Scientist: The target is the HK97 gp10 family phage protein from Bacillus: MNNEEFEKEFDFLIEDPVFQQLEQTLAKQEVKDAEIKPMWIPVVAAALRVLISKVGRSGMKKGWAIARPHVQKALKAPSKYKIDGPGGGGRIIQVRLKSTGKPIFRLDYYPVKSGGSYKLHYHVPPNMKKHHIIF

The starting minibinder is: SEEEMEELEEELRREAERLNEAWAESEDDEEMSRLFVRFFRRVARLAREGRISRRGFFDMMILLILDMLGLPAEYLEEFLEVFREEIRILREM

All structures and binding effects here are computed, not measured.

True or false: the binder replacement A16->I would outperform the starting design, our first reference.

Colleague: False, the two are predicted to tie. Either side chain only grazes target R68, so the extra bulk seems to find little use.

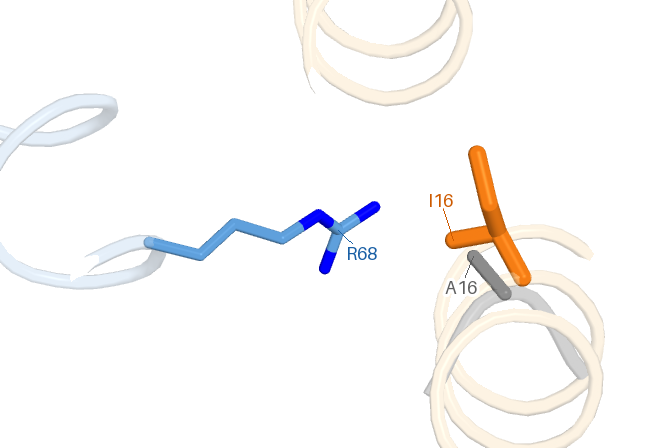
A16->I beside target R68, with the old side chain gray, the new one orange and target residues blue. Only one of the repeated predictions is pictured each time, with dashes for its possible hydrogen bonds; the text counts only contacts that most of the models share.

Scientist: Is G70->L predicted to be the better binder?

Colleague: No, predicted worse. The backbone of G70, in binder helix 3, hydrogen-bonds to target R57. With leucine there is no reliable docking, perhaps because this close approach leaves no room for a side chain.

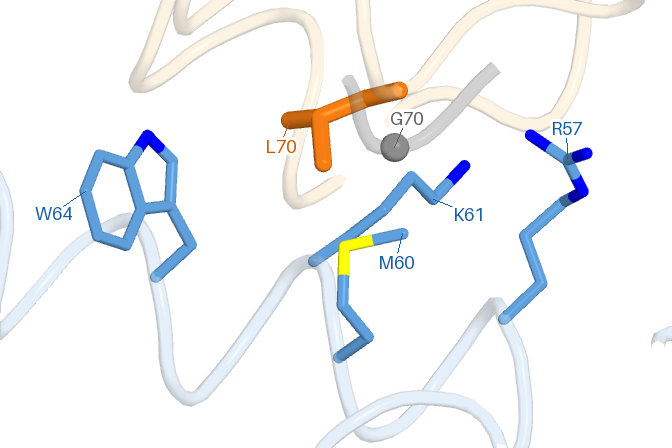
G70->L with target R57, M60, K61 and W64.

Scientist: How would you categorise W23->F/E27->D/F58->K?

Colleague: Affinity-enhancing, as predicted, so it becomes the reference. W23 lies against target M60, K61 and W64, while the smaller phenylalanine keeps only K61. Loop residue 27 now brushes K61. Position 58 gives up target L22, E23 and L26 for glancing contact with D16 and V18. The binder resettles, bringing its L69 against target I41. A better overall fit may explain the gain, but no single replacement can take credit.

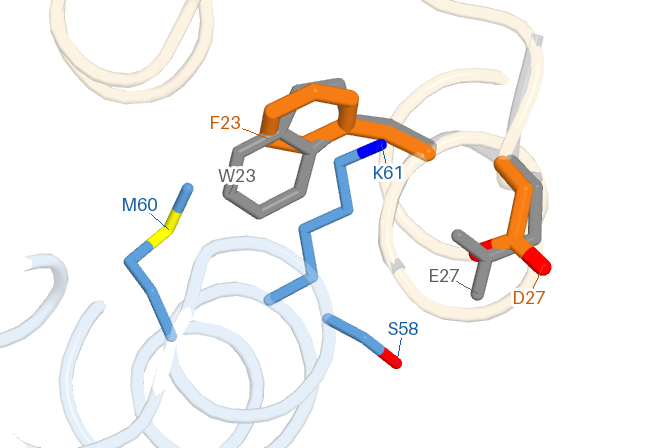
W23->F/E27->D with target S58, M60 and K61.

Scientist: Is modelled binding enhanced by L66->K?

Colleague: No, greatly diminished. L66, in helix 3, nestles among target V44, R68, Q72 and L75, and its backbone hydrogen-bonds to W64. Lysine yields no dependable complex, probably because it buries a positive charge in a largely nonpolar pocket beside an arginine.

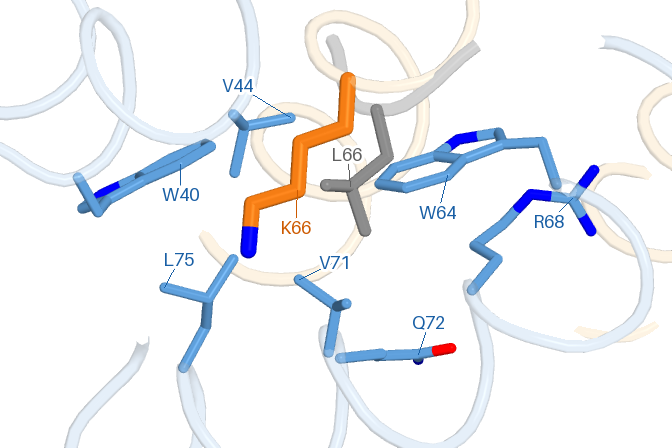
L66->K overlaid on the earlier pose, among target W40, V44, W64, R68, V71, Q72 and L75.

Scientist: True or false: F40->V would outperform the reference.

Colleague: False, it is predicted to underperform badly. F40, in helix 2, has no lasting target contact, yet valine leaves the docking uncertain. The ring may support the binder's own core.

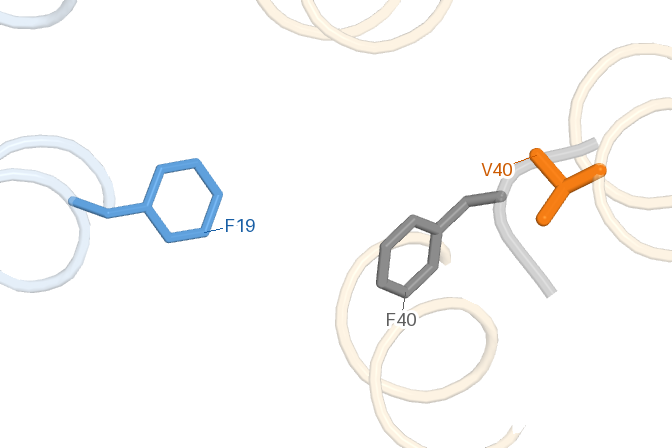
F40->V with target F19.

Scientist: Is D29->W/A47->L/F83->M predicted to bind better?

Colleague: No, predicted worse. In helix 2, D29 forms salt bridges with target R57 and K61, whereas tryptophan merely leans on K61. Position 47 loses its faint touch on target F10, and position 83 still meets target F19. The pose moves too. The lost charge pairing is a plausible cause, though not isolated.

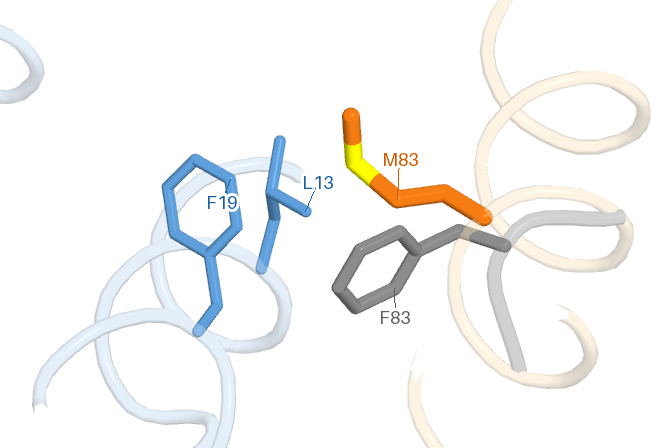
F83->M with target L13 and F19.

Scientist: Where does D67->S fall for predicted affinity?

Colleague: It is affinity-enhancing, and we carry it forward. D67, in helix 3, has a salt bridge to target R68, while serine only skims W64 and R68. Elsewhere, binder E25 pairs with target K62, R54 meets target E9, and R55 hydrogen-bonds to the target's K76 backbone. A small neutral residue may let the surrounding surface seat better.

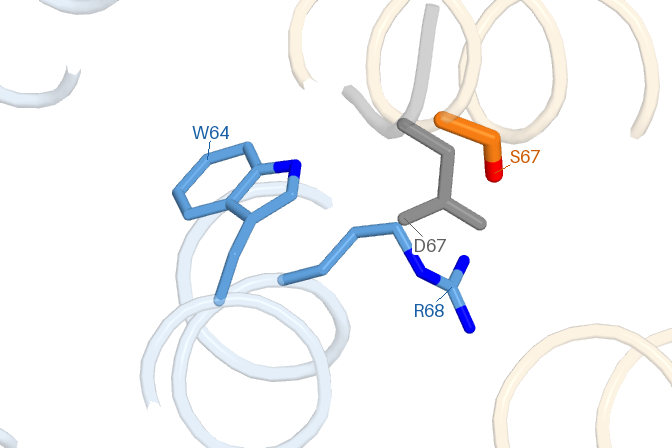
D67->S beside target W64 and R68.

Scientist: Does L90->Y enhance predicted binding?

Colleague: No, it diminishes it. L90, in helix 4, rests on target F6 and F10, but tyrosine keeps only F6. The salt bridge from binder R91 to target D11 also goes. The larger, more polar ring probably fits this nonpolar patch less well.

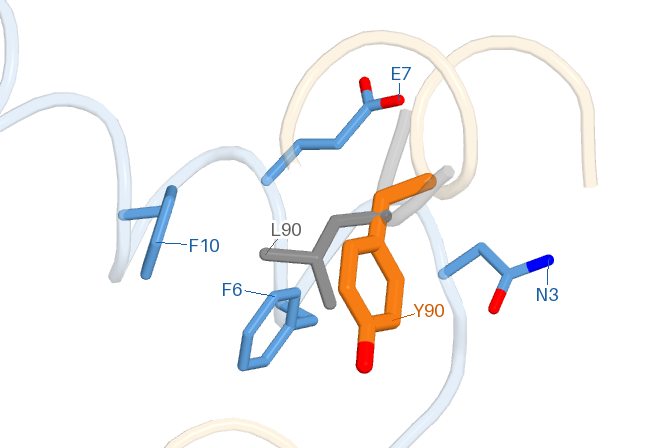
L90->Y with target N3, F6, E7 and F10.

Scientist: True or false: L66->M would beat the reference.

Colleague: False, it is expected to underperform. Methionine reaches the same pocket residues, but binder I62 loses target L75 and the salt bridge from binder D59 to target K76 breaks. Together with the lysine result, this suggests the pocket prefers leucine's branched shape as well as its nonpolar character.

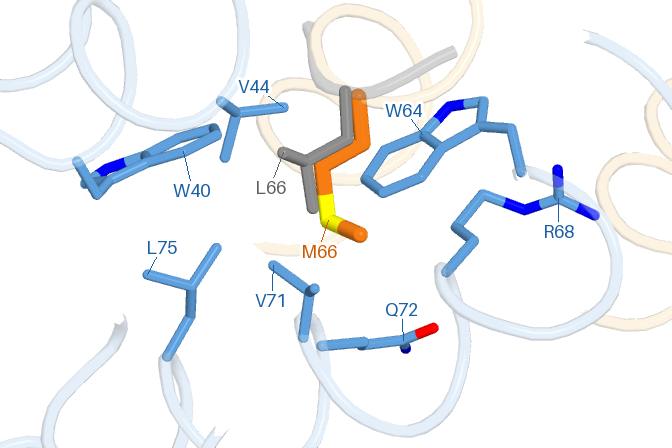
L66->M among target W40, V44, W64, R68, V71, Q72 and L75.

Scientist: Is D29->L/L80->I/F83->Y predicted to be the better binder?

Colleague: No, predicted far worse. Leucine cannot make the salt bridges to target R57 and K61. In helix 4, position 80 trades target L22 and L26 for F19, while tyrosine at 83 loses F19. The pose changes, and any of these replacements could be responsible.

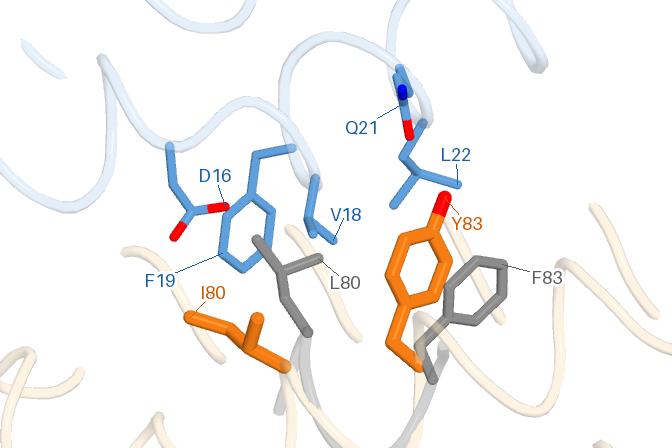
L80->I/F83->Y with target D16, V18, F19, Q21 and L22.

Scientist: Which category does L63->Q belong in?

Colleague: The prediction is affinity-enhancing, making it the new reference. L63, in helix 3, lies against target R68 and Q72. Glutamine stays against Q72 and hydrogen-bonds to it, and binder E17 gains a salt bridge to R68. Some contacts elsewhere go, but an amide seems to suit this polar rim better.

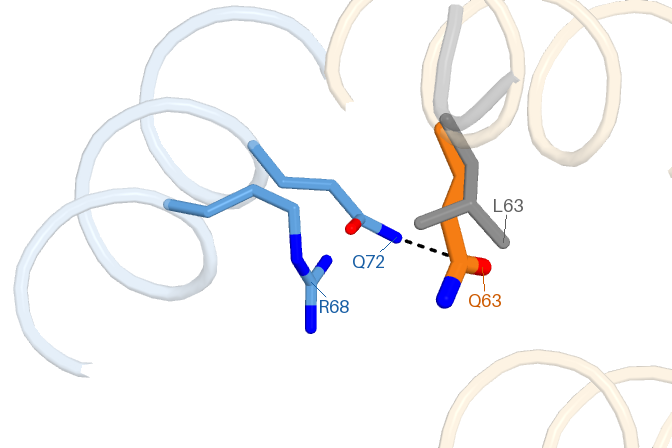
L63->Q beside target R68 and Q72.

Scientist: Is computed binding enhanced by I87->M?

Colleague: No, essentially unaltered, although the pose moves. Neither side chain at this helix 4 position holds on to the target, which may explain the tolerance.

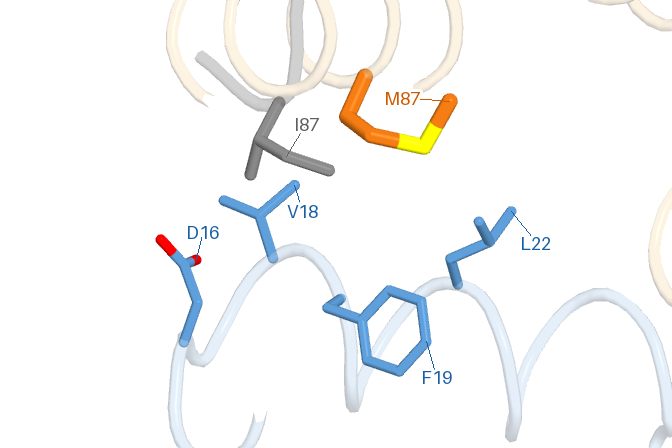
I87->M with target D16, V18, F19 and L22.

Scientist: True or false: the reversal S67->D would outperform the reference.

Colleague: False, it is predicted to do far worse. Serine lightly touches target R68, but aspartate makes no persistent contact. The binder repositions, its E17 losing R68 and its I65 losing target I41. Again, a charge here appears to disturb the seating.

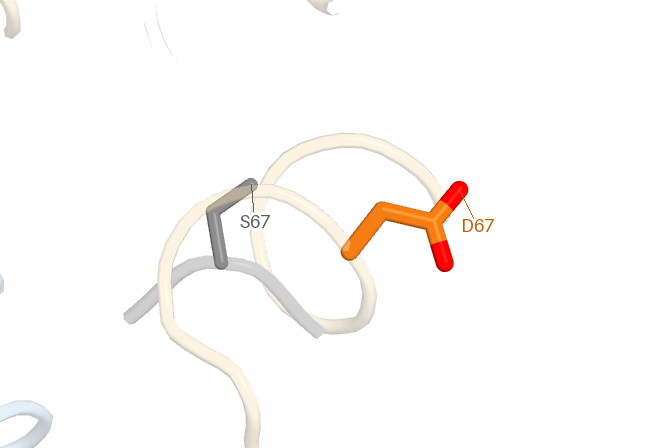
S67->D, with no target residue close enough to draw.

Scientist: Is L46->A predicted to bind better?

Colleague: No, predicted comparable. Neither residue at this helix 2 site engages the target, and the fold apparently tolerates the trimming.

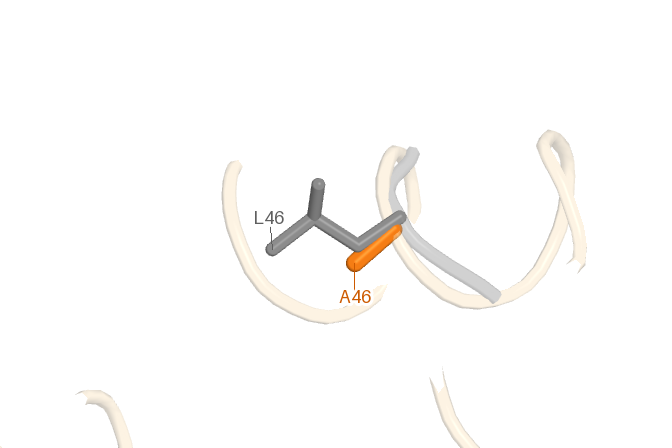
L46->A, with no target residue close enough to draw.

Scientist: How do the predictions classify D29->E?

Colleague: Strongly affinity-reducing. Glutamate keeps the salt bridges to target R57 and K61, so charge alone is not enough. Binder I65 loses target I41, and L66 loses target V44. The longer side chain may pull those nonpolar contacts out of alignment.

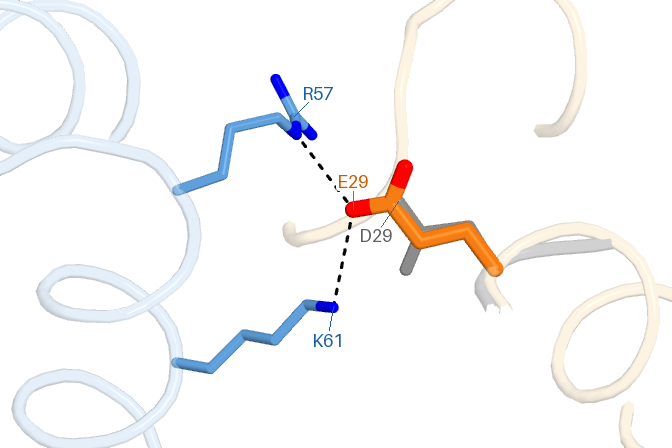
D29->E beside target R57 and K61.

Scientist: Does A16->K/S67->D/I87->M enhance predicted binding?

Colleague: No, it falls sharply. Position 16, previously clear of the target, now puts a positive charge near target R68. D67 pairs with that arginine, but binder E17 loses it and the pose moves. Position 87 stays out of contact. Repulsion may contribute, though S67->D alone is already very damaging.

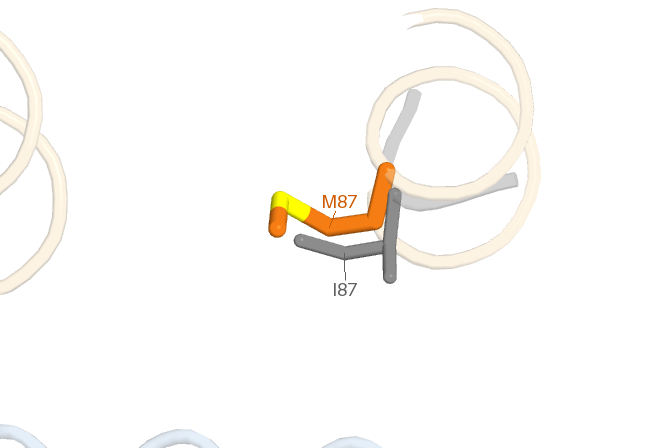
I87->M, with no target residue close enough to draw.

Scientist: True or false: N20->Y/D29->N/K58->L would outperform the reference.

Colleague: False, it is expected to fall far behind. N20, in helix 1, rests on target R68. Tyrosine adds W64, A65 and a hydrogen bond to the K61 backbone. But neutral N29 loses the salt bridges, and position 58 remains unengaged. As the binder moves, its Q63 loses the hydrogen bond to target Q72, and its I65 leaves target W40 and I41. These losses may outweigh tyrosine's added contacts, though the replacements cannot be judged separately.

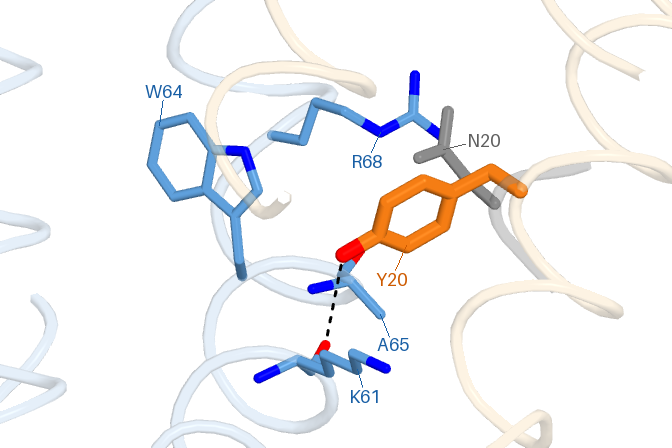
N20->Y with target K61, W64, A65 and R68.

Scientist: Is F57->L predicted to be the better binder?

Colleague: No, predicted comparable. F57 in helix 3 has no regular target contact, whereas leucine reaches target F10 and L13. Binder I65 and L66 lose target I41 and V44 respectively, so gains and losses may cancel.

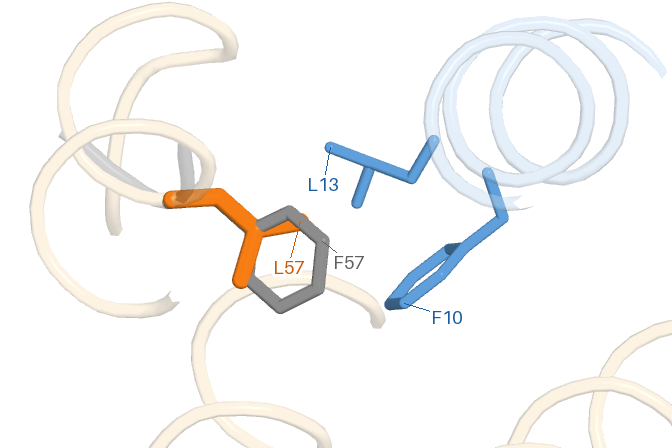
F57->L beside target F10 and L13.

Scientist: Which design is best overall?

Colleague: The one carrying W23->F/E27->D/F58->K/L63->Q/D67->S, predicted to bind far better than the start: SEEEMEELEEELRREAERLNEAFAESDDDEEMSRLFVRFFRRVARLAREGRISRRGFKDMMIQLILSMLGLPAEYLEEFLEVFREEIRILREM

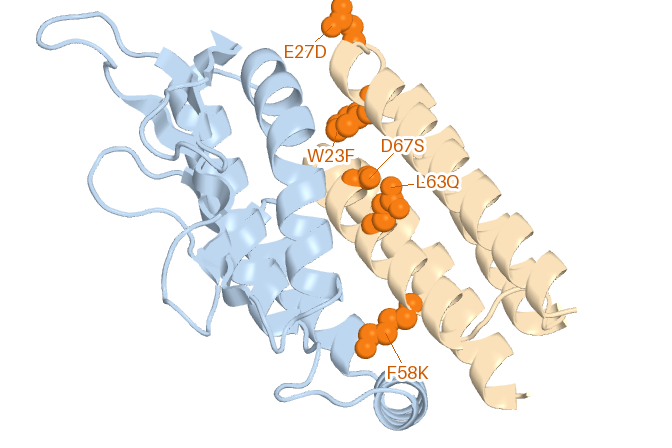
The final complex, with the target pale blue, the binder pale orange and side chains that differ from the start as orange spheres.

Scientist: What does this target want from a binder?

Colleague: The predictions favor a nonpolar centre on binder helix 3. L66 fills the pocket formed by target W40, V44, W64, V71 and L75, flanked by I62, I65 and L69, while binder F83 covers target F19. Around that centre they favor well-placed polar groups: a short aspartate at 29 for target R57 and K61, glutamine at 63 for target Q72, and E17 for target R68. Small residues suit the neighbouring sites, with serine at 67 and glycine at 70.

They disfavor lysine or methionine at 66, aspartate at 67, leucine at 70, and even a lengthening to glutamate at 29. Shrinking binder F40 is also costly despite its lack of steady target contact. An added contact seems worthwhile only if the rest of the interface stays well seated.